Designing a minibinder against an Arthrobacter alpinus S9 peptidase

The target is a protein from Arthrobacter alpinus that contains a peptidase S9 prolyl oligopeptidase catalytic domain, and the sequence used here may be just one domain of it. The binding site spans an exposed strand, neighboring loops and largely hydrophobic helical surfaces.

Target sequence: MAVLPLPVPLFVAQGETDTLVIPAVQDKYVAARCAAGQKLMYKKYAGKDHLGVVTEGSPLLVDLIDWSKVRIAGAAAESNCSELP

The starting binder has 94 residues: HNPRILYRETRIIKVGDDEYEIPGEIYVELAEDGEHVLIILRISLRNLSSGKYKSVDFGFAIQIPRSEETLEKLKEIMIRRYRQIAKEIIKRLQ

This is the structural model for those sequences.
Amino acid sequence: MAVLPLPVPLFVAQGETDTLVIPAVQDKYVAARCAAGQKLMYKKYAGKDHLGVVTEGSPLLVDLIDWSKVRIAGAAAESNCSELP
Amino acid sequence: HNPRILYRETRIIKVGDDEYEIPGEIYVELAEDGEHVLIILRISLRNLSSGKYKSVDFGFAIQIPRSEETLEKLKEIMIRRYRQIAKEIIKRLQ
């Protein structure tokens, strides 16, 4: 299956204790997107399961807002594809 | 690959002589494994009044098992995140 980059930068979040989407599954998705040239920021959250990572009070909310503010200010989205295994 | 749009909401605000549009879309894509879906919140910012579009598109994605129950719950969370981000964008425009 060919993987095509999305036309927008992505912020991809993964809870490290997630048993619904196992981190290894997300790692493979992110690797495929990066290999296809997708601009993305991938962050994993220790101690967070599937819903915990997106629930109010999660560090994800702060990180997503901060990453988005850079885009709103007109700067290029940060990508950590080059830093991933 | 056929994305399905689950929800749309747009905020519009006038600031001085400018009119801005902040569309939000929540949609799903089938993951390559056929067993998971990616739920995506896409947010854009557009300046409509000046003829100078400032389009800032970004996405927030979570991969989930194929399940209507989980999808609906995560959709509700994504709507709240859109509204939080849109509120921050509006604050920054003023």
């Amino acid at each position: 299956m060919a993987v095509l980059p999305l036309p927008v930068p992505l912020f991809v979040a993964q809870g490290e204790t997630d048993t619904l989407v196992i981190p290894a599954v997300q790692d493979k998705y992110v690797a495929a997107r990066c290999a296809a040239g997708q601009k993305l920021m991938y962050k994993k959250y220790a101690g967070k399961d599937h819903l915990g990572v997106v629930t109010e009070g999660s560090p994800l909310l702060v990180d997503l807002i901060d990453w988005s503010k850079v885009r709103i200010a007109g700067a290029a989205a940060e990508s950590n594809c080059s830093e991933l295994p | 690959h056929n994305p399905r749009i689950l929800y749309r909401e747009t905020r519009i605000i006038k600031v001085g002589d400018d009119e801005y549009e902040i569309p939000g879309e929540i949609y799903v894509e089938l993951a390559e494994d056929g067993e998971h879906v990616l739920i995506i919140l896409r947010i854009s910012l557009r300046n409509l009044s000046s003829g100078k579009y400032k389009s800032v598109d970004f996405g927030f994605a979570i991969q989930i098992p194929r399940s209507e129950e989980t999808l609906e719950k995560l959709k509700e969370i994504m709507i709240r995140r859109y509204r939080q981000i849109a509120k921050e964008i509006i604050k920054r425009l003023q």

At the outset, the binder's fourth strand pairs with the target's backbone at Pro9 and Phe11, while the binder's helix lies across target residues from Leu51 to Ile72. Each candidate makes one or two edits to the running best, which is initially this starting binder. All structures and effects on binding described here come from computational prediction, not from laboratory measurement.

Candidate 1. The binder bearing glutamate in place of Val56 and valine in place of Asp57 is predicted to underperform the running best. Both positions lie on the fourth strand. Before the edits, Val56 rests against the target's Arg71, while Asp57 touches the target's Val8 and hydrogen-bonds to Arg71 through backbone. The edited binder cannot be placed reliably, so its contacts offer no explanation.

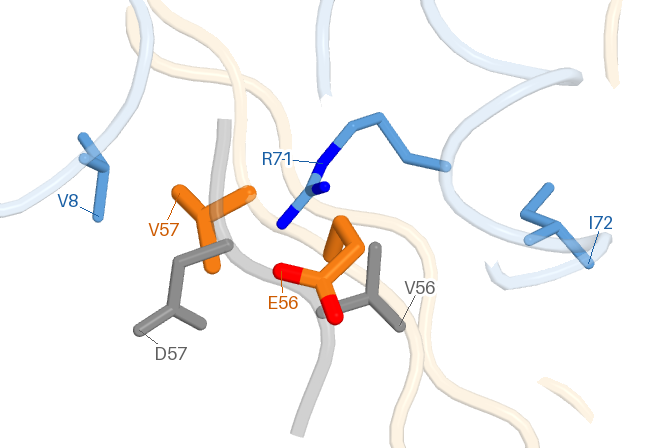
Glutamate in place of Val56 and valine in place of Asp57 near the target's Val8, Arg71 and Ile72, with old side chains gray, new ones orange and target residues blue. Here and below, any dashes link polar atoms that lie close in one sampled model; a bond that most other predictions lack is treated as absent in the text.

Candidate 2. If aspartate in place of Arg42 and methionine in place of Phe60 are introduced, binding is expected to weaken greatly. Arg42, on the third strand, touches the target's Val8, and Phe60, on the fourth, nestles among the target's Phe11, Leu60 and Leu64. No dependable binding arrangement emerges. Reversing a charge or giving up a rigid ring could each be responsible.

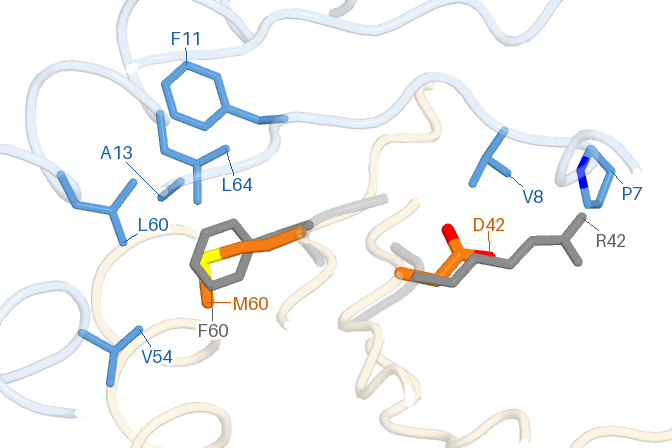
Aspartate in place of Arg42 and methionine in place of Phe60, with the target's Val8, Phe11, Leu60 and Leu64.

Candidate 3. On the matter of tryptophan in place of Phe58, predicted binding improves greatly. This fourth-strand phenylalanine lies against the target's Trp67, Ser68 and Arg71. Tryptophan keeps those partners, reaches Ile72 and hydrogen-bonds to Ser68. Its larger ring system probably fills the site better while supplying an NH donor that phenylalanine lacks. The edit is carried forward.

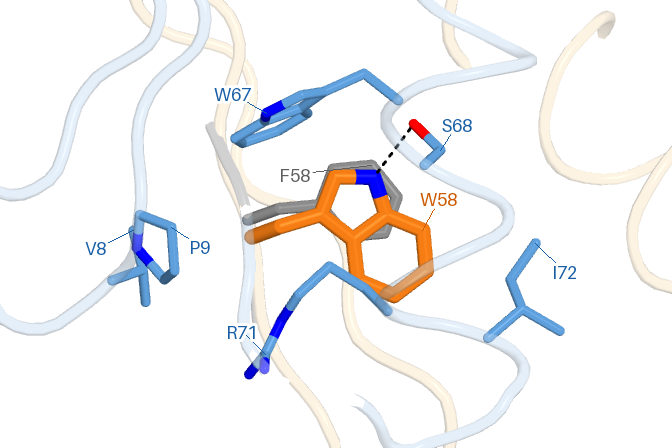
Tryptophan in place of Phe58, with the target's Trp67, Ser68, Arg71 and Ile72.

Candidate 4. Methionine in place of Asp57 and leucine in place of Glu88: predicted binding deteriorates sharply versus the running best. There, Asp57 meets the target's Val8 and Arg71, and Glu88, on the helix, leans on the target's Ile65. Both edits trade an acid for a hydrophobic side chain, but the resulting complex is too uncertain to show what goes amiss.

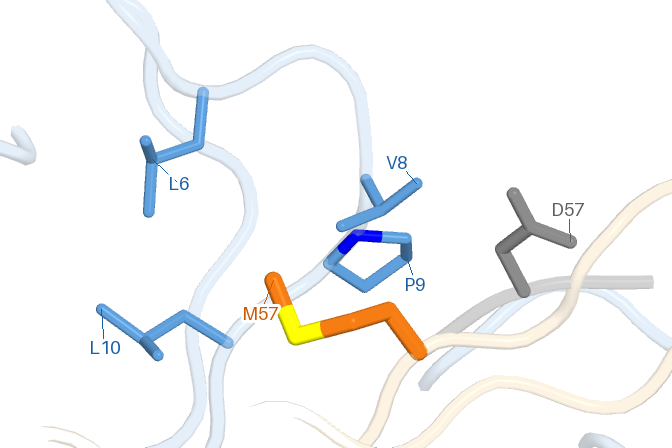
Methionine in place of Asp57, with the target's Leu6, Val8, Pro9 and Leu10.

Candidate 5. The complex formed with leucine in place of Phe60 is likely looser than with the running best. Leucine still touches the target's Phe11 and Leu64 but no longer reaches Leu60. New contacts elsewhere, including a backbone hydrogen bond from the binder's Ala61 to the target's Ala13, do not compensate. This hydrophobic pocket seems to suit a broad aromatic ring.

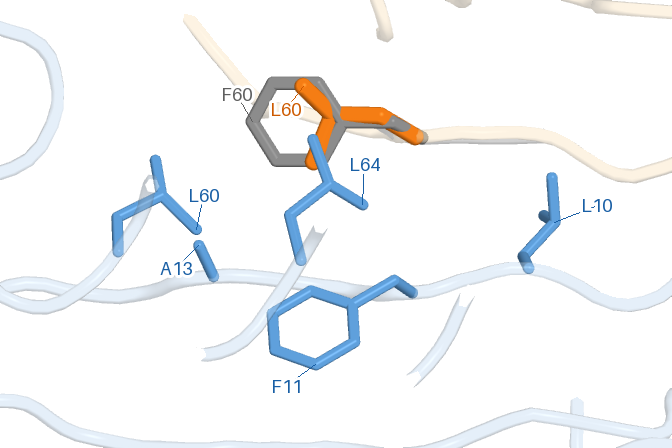
Leucine in place of Phe60, with the target's Phe11, Leu60 and Leu64.

Candidate 6. When glutamate in place of Trp58 and alanine in place of Glu88 are modeled, the complex is strongly destabilized. Glu58 merely grazes the target's Leu64, giving up all of tryptophan's contacts, and Ala88 lets go of the target's Ile65. The binder shifts, and its Glu29 loses a salt bridge to the target's Arg33. Putting a charge where a large ring sat is a plausible cause, though the second edit may contribute.

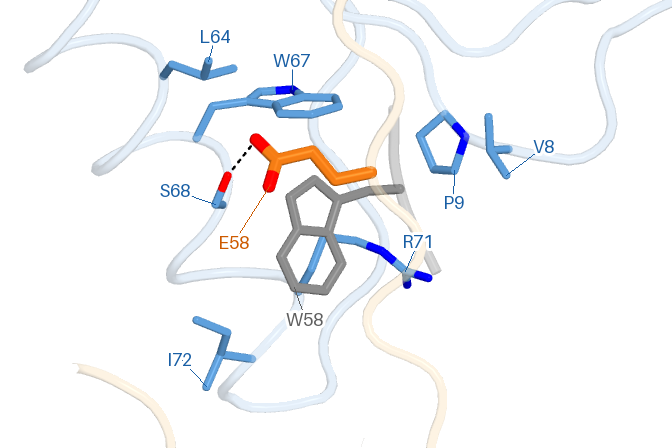
Glutamate in place of Trp58, with the target's Leu64, Trp67, Ser68, Arg71 and Ile72.

Candidate 7. The binder bearing leucine in place of Ala31 is predicted to underperform the running best. This loop position has no lasting contact as alanine, whereas leucine reaches the target's Tyr29. Meanwhile, the binder's His36 and Lys73 part from the target's Val21 and Leu51, respectively. The added bulk may disturb the fit elsewhere, so a new contact need not be a net gain.

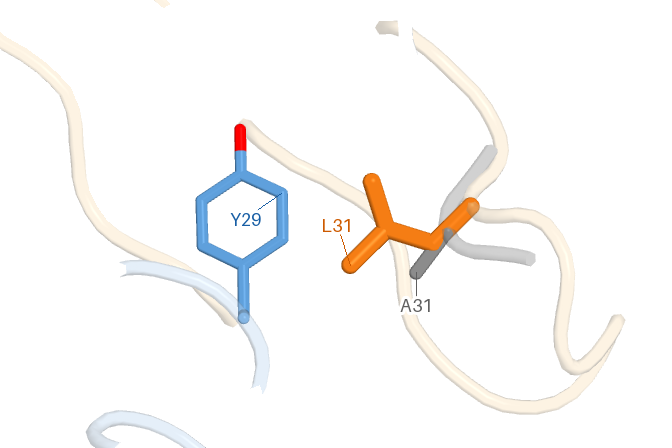
Leucine in place of Ala31, with the target's Tyr29.

Candidate 8. If alanine in place of Gly59 and tyrosine in place of Arg81 are introduced, binding is expected to improve. Ala59 preserves the strand pairing with the target's Pro9 and Phe11. On the helix, Tyr81 gives up arginine's salt bridge to the target's Glu56 but keeps a hydrogen bond to the Val54 backbone, and its ring settles against Val54, Leu60, Leu61 and Leu64. That hydrophobic coverage may help, as may alanine's greater tendency to form strands. Their shares cannot be separated, and both edits are carried forward.

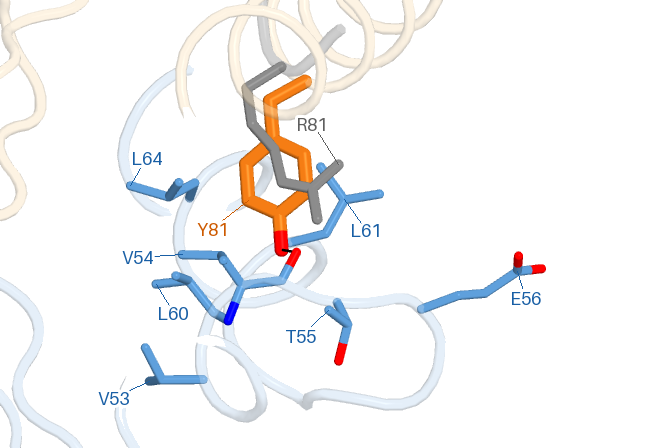
Tyrosine in place of Arg81, with the target's Val54, Glu56, Leu60, Leu61 and Leu64.

Candidate 9. On the matter of isoleucine in place of Asp57 and threonine in place of Ile85, predicted binding suffers badly. Ile57 touches the target's Val8 as aspartate does, and helix position 85 only skims the target before and after. However, the binder's Trp58 loses the target's Arg71 and Ile72, and its Phe60 loses Phe11. The damage may therefore be indirect, through unseating these aromatic residues.

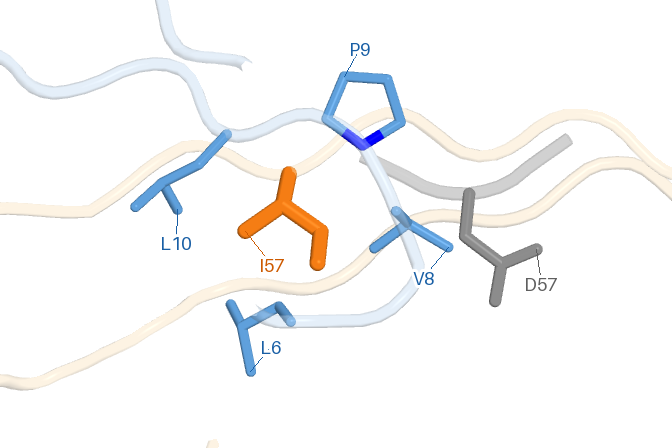
Isoleucine in place of Asp57 near the target's Val8, Pro9 and Leu10, with the old binder laid onto the new pose.

Candidate 10. Arginine in place of Tyr81 and threonine in place of Ile89: predicted binding deteriorates versus the running best. Arg81 regains the salt bridge to the target's Glu56 and keeps the Val54 hydrogen bond, but of tyrosine's hydrophobic partners it retains only Leu61. Further along the helix, Thr89 still touches the target's Ile72. Lost coverage at position 81 is a reasonable but unproven explanation.

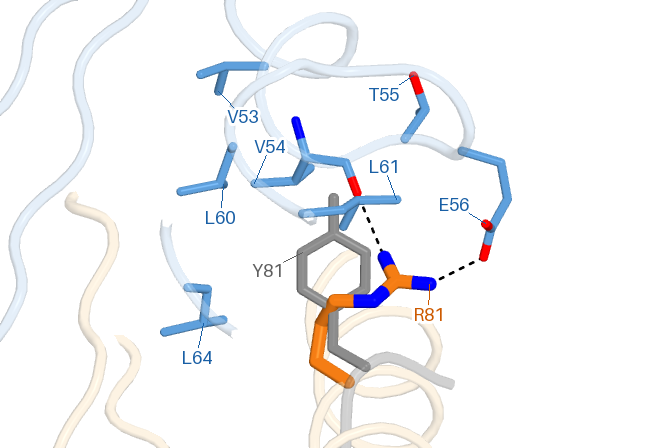
Arginine in place of Tyr81, with the target's Val54, Glu56, Leu60, Leu61 and Leu64.

Candidate 11. The complex formed with histidine in place of Gln63 is likely looser than with the running best. Both side chains reach from the fourth strand to the target's Val21, Gln26 and Tyr29. Histidine lacks the hydrogen bond to Gln26, and the binder's neighboring Ile62 loses the target's Val54. A stiff ring may fit here less well than a flexible chain.

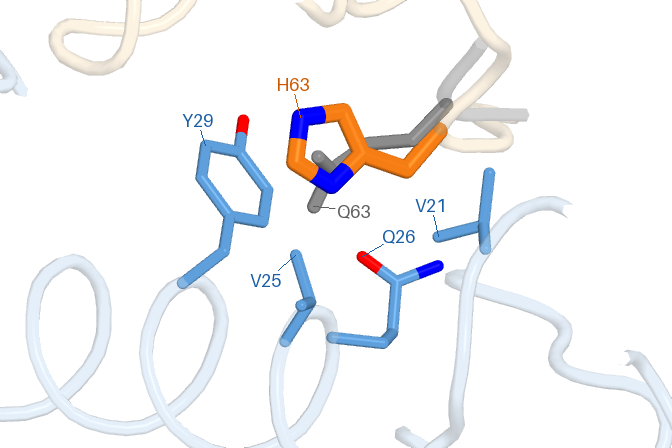
Histidine in place of Gln63, with the target's Val21, Gln26 and Tyr29.

Candidate 12. When arginine in place of Lys73 and histidine in place of Arg92 are modeled, the complex is essentially unaffected. These residues sit toward opposite ends of the helix and keep their respective target partners, Leu51 and Ile72. Both positions appear to tolerate some variation, and the running best stays unchanged.

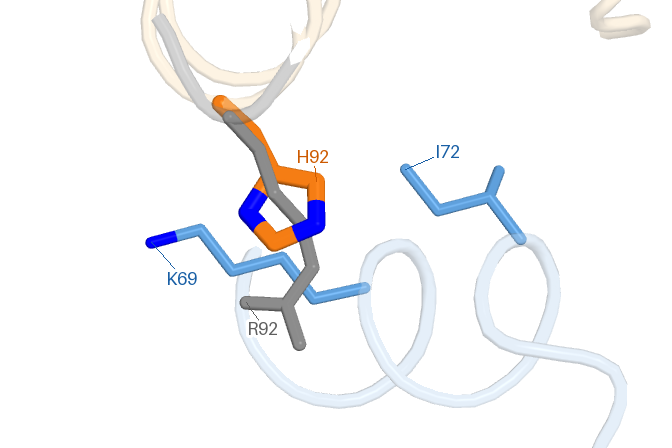
Histidine in place of Arg92, with the target's Lys69 and Ile72.

Candidate 13. The binder bearing leucine in place of Arg42 and arginine in place of Tyr81 is predicted to underperform the running best by a wide margin. Leu42 sits against the target's Val8, which arginine now only brushes. Arg81 bonds to the target's Glu56 and Val54 backbone but abandons the hydrophobic patch. The drop exceeds that of candidate 10, so the edit at position 42 may carry its own cost.

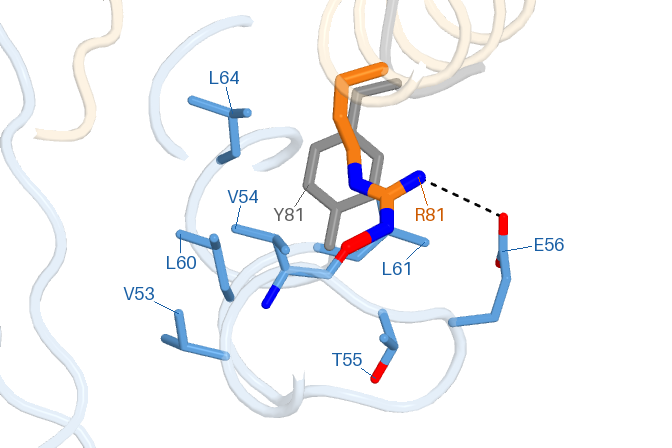
Arginine in place of Tyr81, with the target's Val54, Glu56, Leu60, Leu61 and Leu64.

Candidate 14. If asparagine in place of Leu38 and methionine in place of Gln63 are introduced, binding is expected to stay about the same. On the third strand, Asn38 gives up leucine's contact with the target's Tyr29 and only brushes Arg33. Met63 still lies against the target's Val21, Gln26 and Tyr29, without the hydrogen bond. That bond appears dispensable, although the edits could be offsetting each other. Neither is kept.

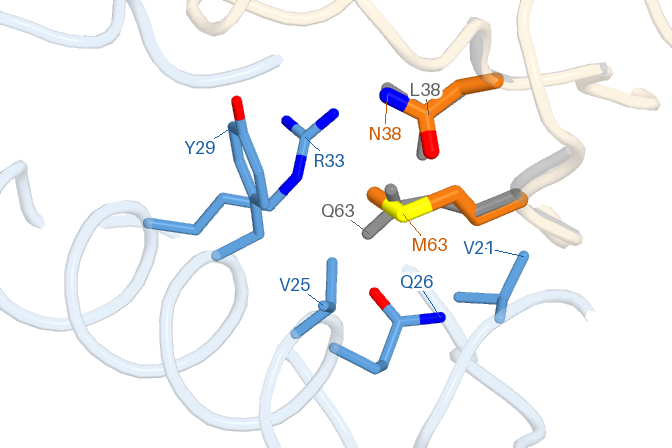
Asparagine in place of Leu38 and methionine in place of Gln63, with the target's Val21, Gln26, Tyr29 and Arg33.

Candidate 15. On the matter of leucine in place of Ile89, predicted binding is about unchanged. Leucine keeps the contact with the target's Ile72 and adds Ser68 and Lys69. These extra touches seem to be worth little, and the edit is not kept.

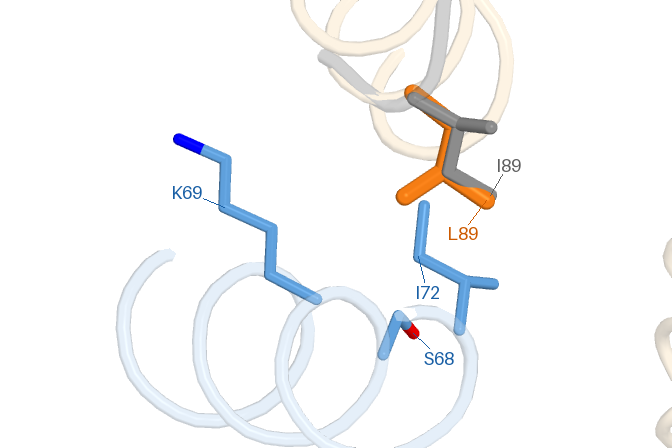
Leucine in place of Ile89, with the target's Ser68, Lys69 and Ile72.

Candidate 16. Lysine in place of Leu45 and alanine in place of Ile85: predicted binding deteriorates versus the running best. On the third strand, Lys45 exchanges leucine's hydrophobic contact with the target's Ile72 for a hydrogen bond to its backbone. Ala85 stays marginal, but the binder's Tyr81 leaves the target's Val54 for Ile65 and Ser68. Ile85 may help position the tyrosine, though its effect is not isolated.

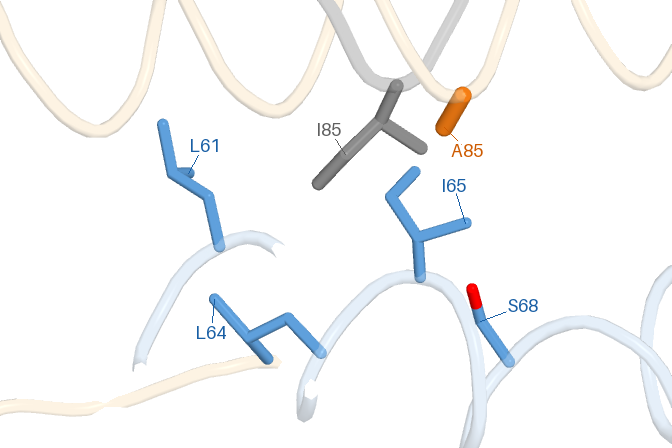
Alanine in place of Ile85, with the target's Leu61, Leu64, Ile65 and Ser68.

Candidate 17. The complex formed with arginine in place of Leu38 is likely looser than with the running best. Arginine keeps the contact with the target's Tyr29 but brings a positive charge close to Arg33. Repulsion is the natural inference, and it would fit the tolerance of neutral asparagine in candidate 14. The binder's Ile62 also loses the target's Val54.

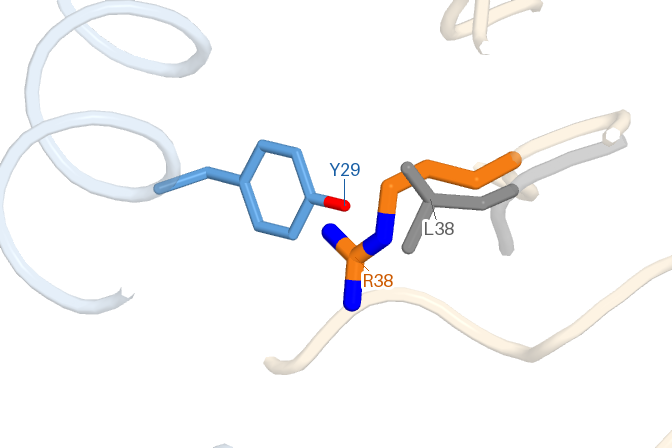
Arginine in place of Leu38, with the target's Tyr29.

Candidate 18. When asparagine in place of Asp33 and methionine in place of Tyr81 are modeled, the complex is destabilized. Loop position 33 loses only a faint touch on the target's Val25. Met81 still meets the target's Val54 and Leu60, but loses Leu61, Leu64 and the hydrogen bond. Hydrophobicity alone may be insufficient here, although the loop edit could share responsibility.

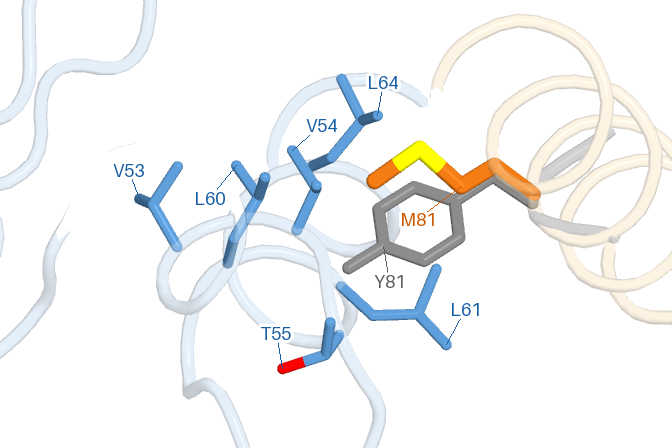
Methionine in place of Tyr81, with the target's Val54, Leu60, Leu61 and Leu64.

Candidate 19. The binder bearing glutamine in place of Ala61 and methionine in place of Gln63 is predicted to outperform the running best. Gln61 lies against the target's Leu10, and its backbone pairs with Ala13 as well as Phe11. Met63 keeps the target's Val21, Gln26 and Tyr29 as neighbors, again without hydrogen-bonding to Gln26. Elsewhere, the binder's Ile62 gains the target's Ala13, and its Thr70 hydrogen-bonds to His50. The extended strand pairing may explain the gain, but neither edit is tested alone. Both are carried forward.

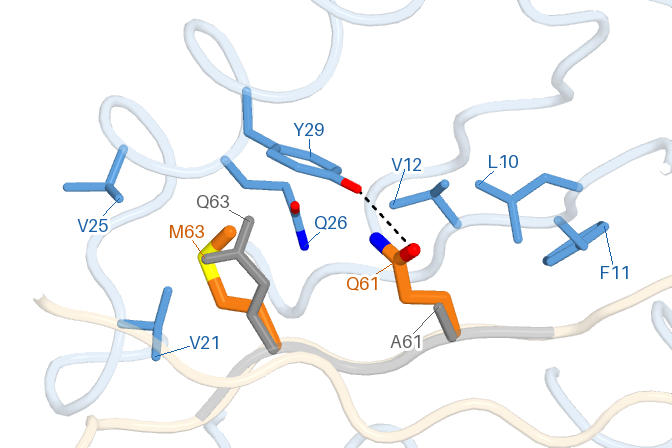
Glutamine in place of Ala61 and methionine in place of Gln63, with the target's Leu10, Phe11, Val21, Gln26 and Tyr29.

Candidate 19 is the overall best, differing from the start by Trp58, Ala59, Gln61, Met63 and Tyr81. It is predicted to bind far better than the starting binder, and its interface is modeled with confidence.

Final sequence: HNPRILYRETRIIKVGDDEYEIPGEIYVELAEDGEHVLIILRISLRNLSSGKYKSVDWAFQIMIPRSEETLEKLKEIMIRYYRQIAKEIIKRLQ

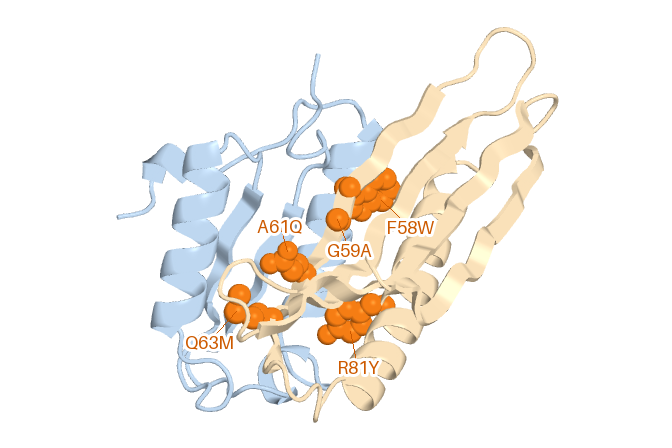
The whole final complex, with the target pale blue, the binder pale orange and side chains that differ from the start as orange spheres.

For this target, the predictions favor a binder strand that pairs with the target's backbone at Pro9, Phe11 and Ala13, supported by aromatic side chains. The clearest preferences are tryptophan at binder position 58, covering the target's Trp67, Ser68, Arg71 and Ile72, and phenylalanine at 60, against the target's Phe11, Leu60 and Leu64. Paired edits also support tyrosine at 81, which both covers the target's leucine patch and hydrogen-bonds to its Val54 backbone. Glutamine at 61 with methionine at 63 suits the far end of the strand, while binder positions 73, 89 and 92 accept modest substitutions.

The predictions disfavor shrinking the aromatic residues, placing a positive charge at binder position 38 near the target's Arg33, and using leucine at 31 or histidine at 63. They also suggest caution over replacing the binder's Arg42, making its Asp57 hydrophobic or shortening its Ile85, although those edits appear only in pairs. Above all, they favor keeping the aromatic residues and paired strand well seated over collecting extra contacts at the edges.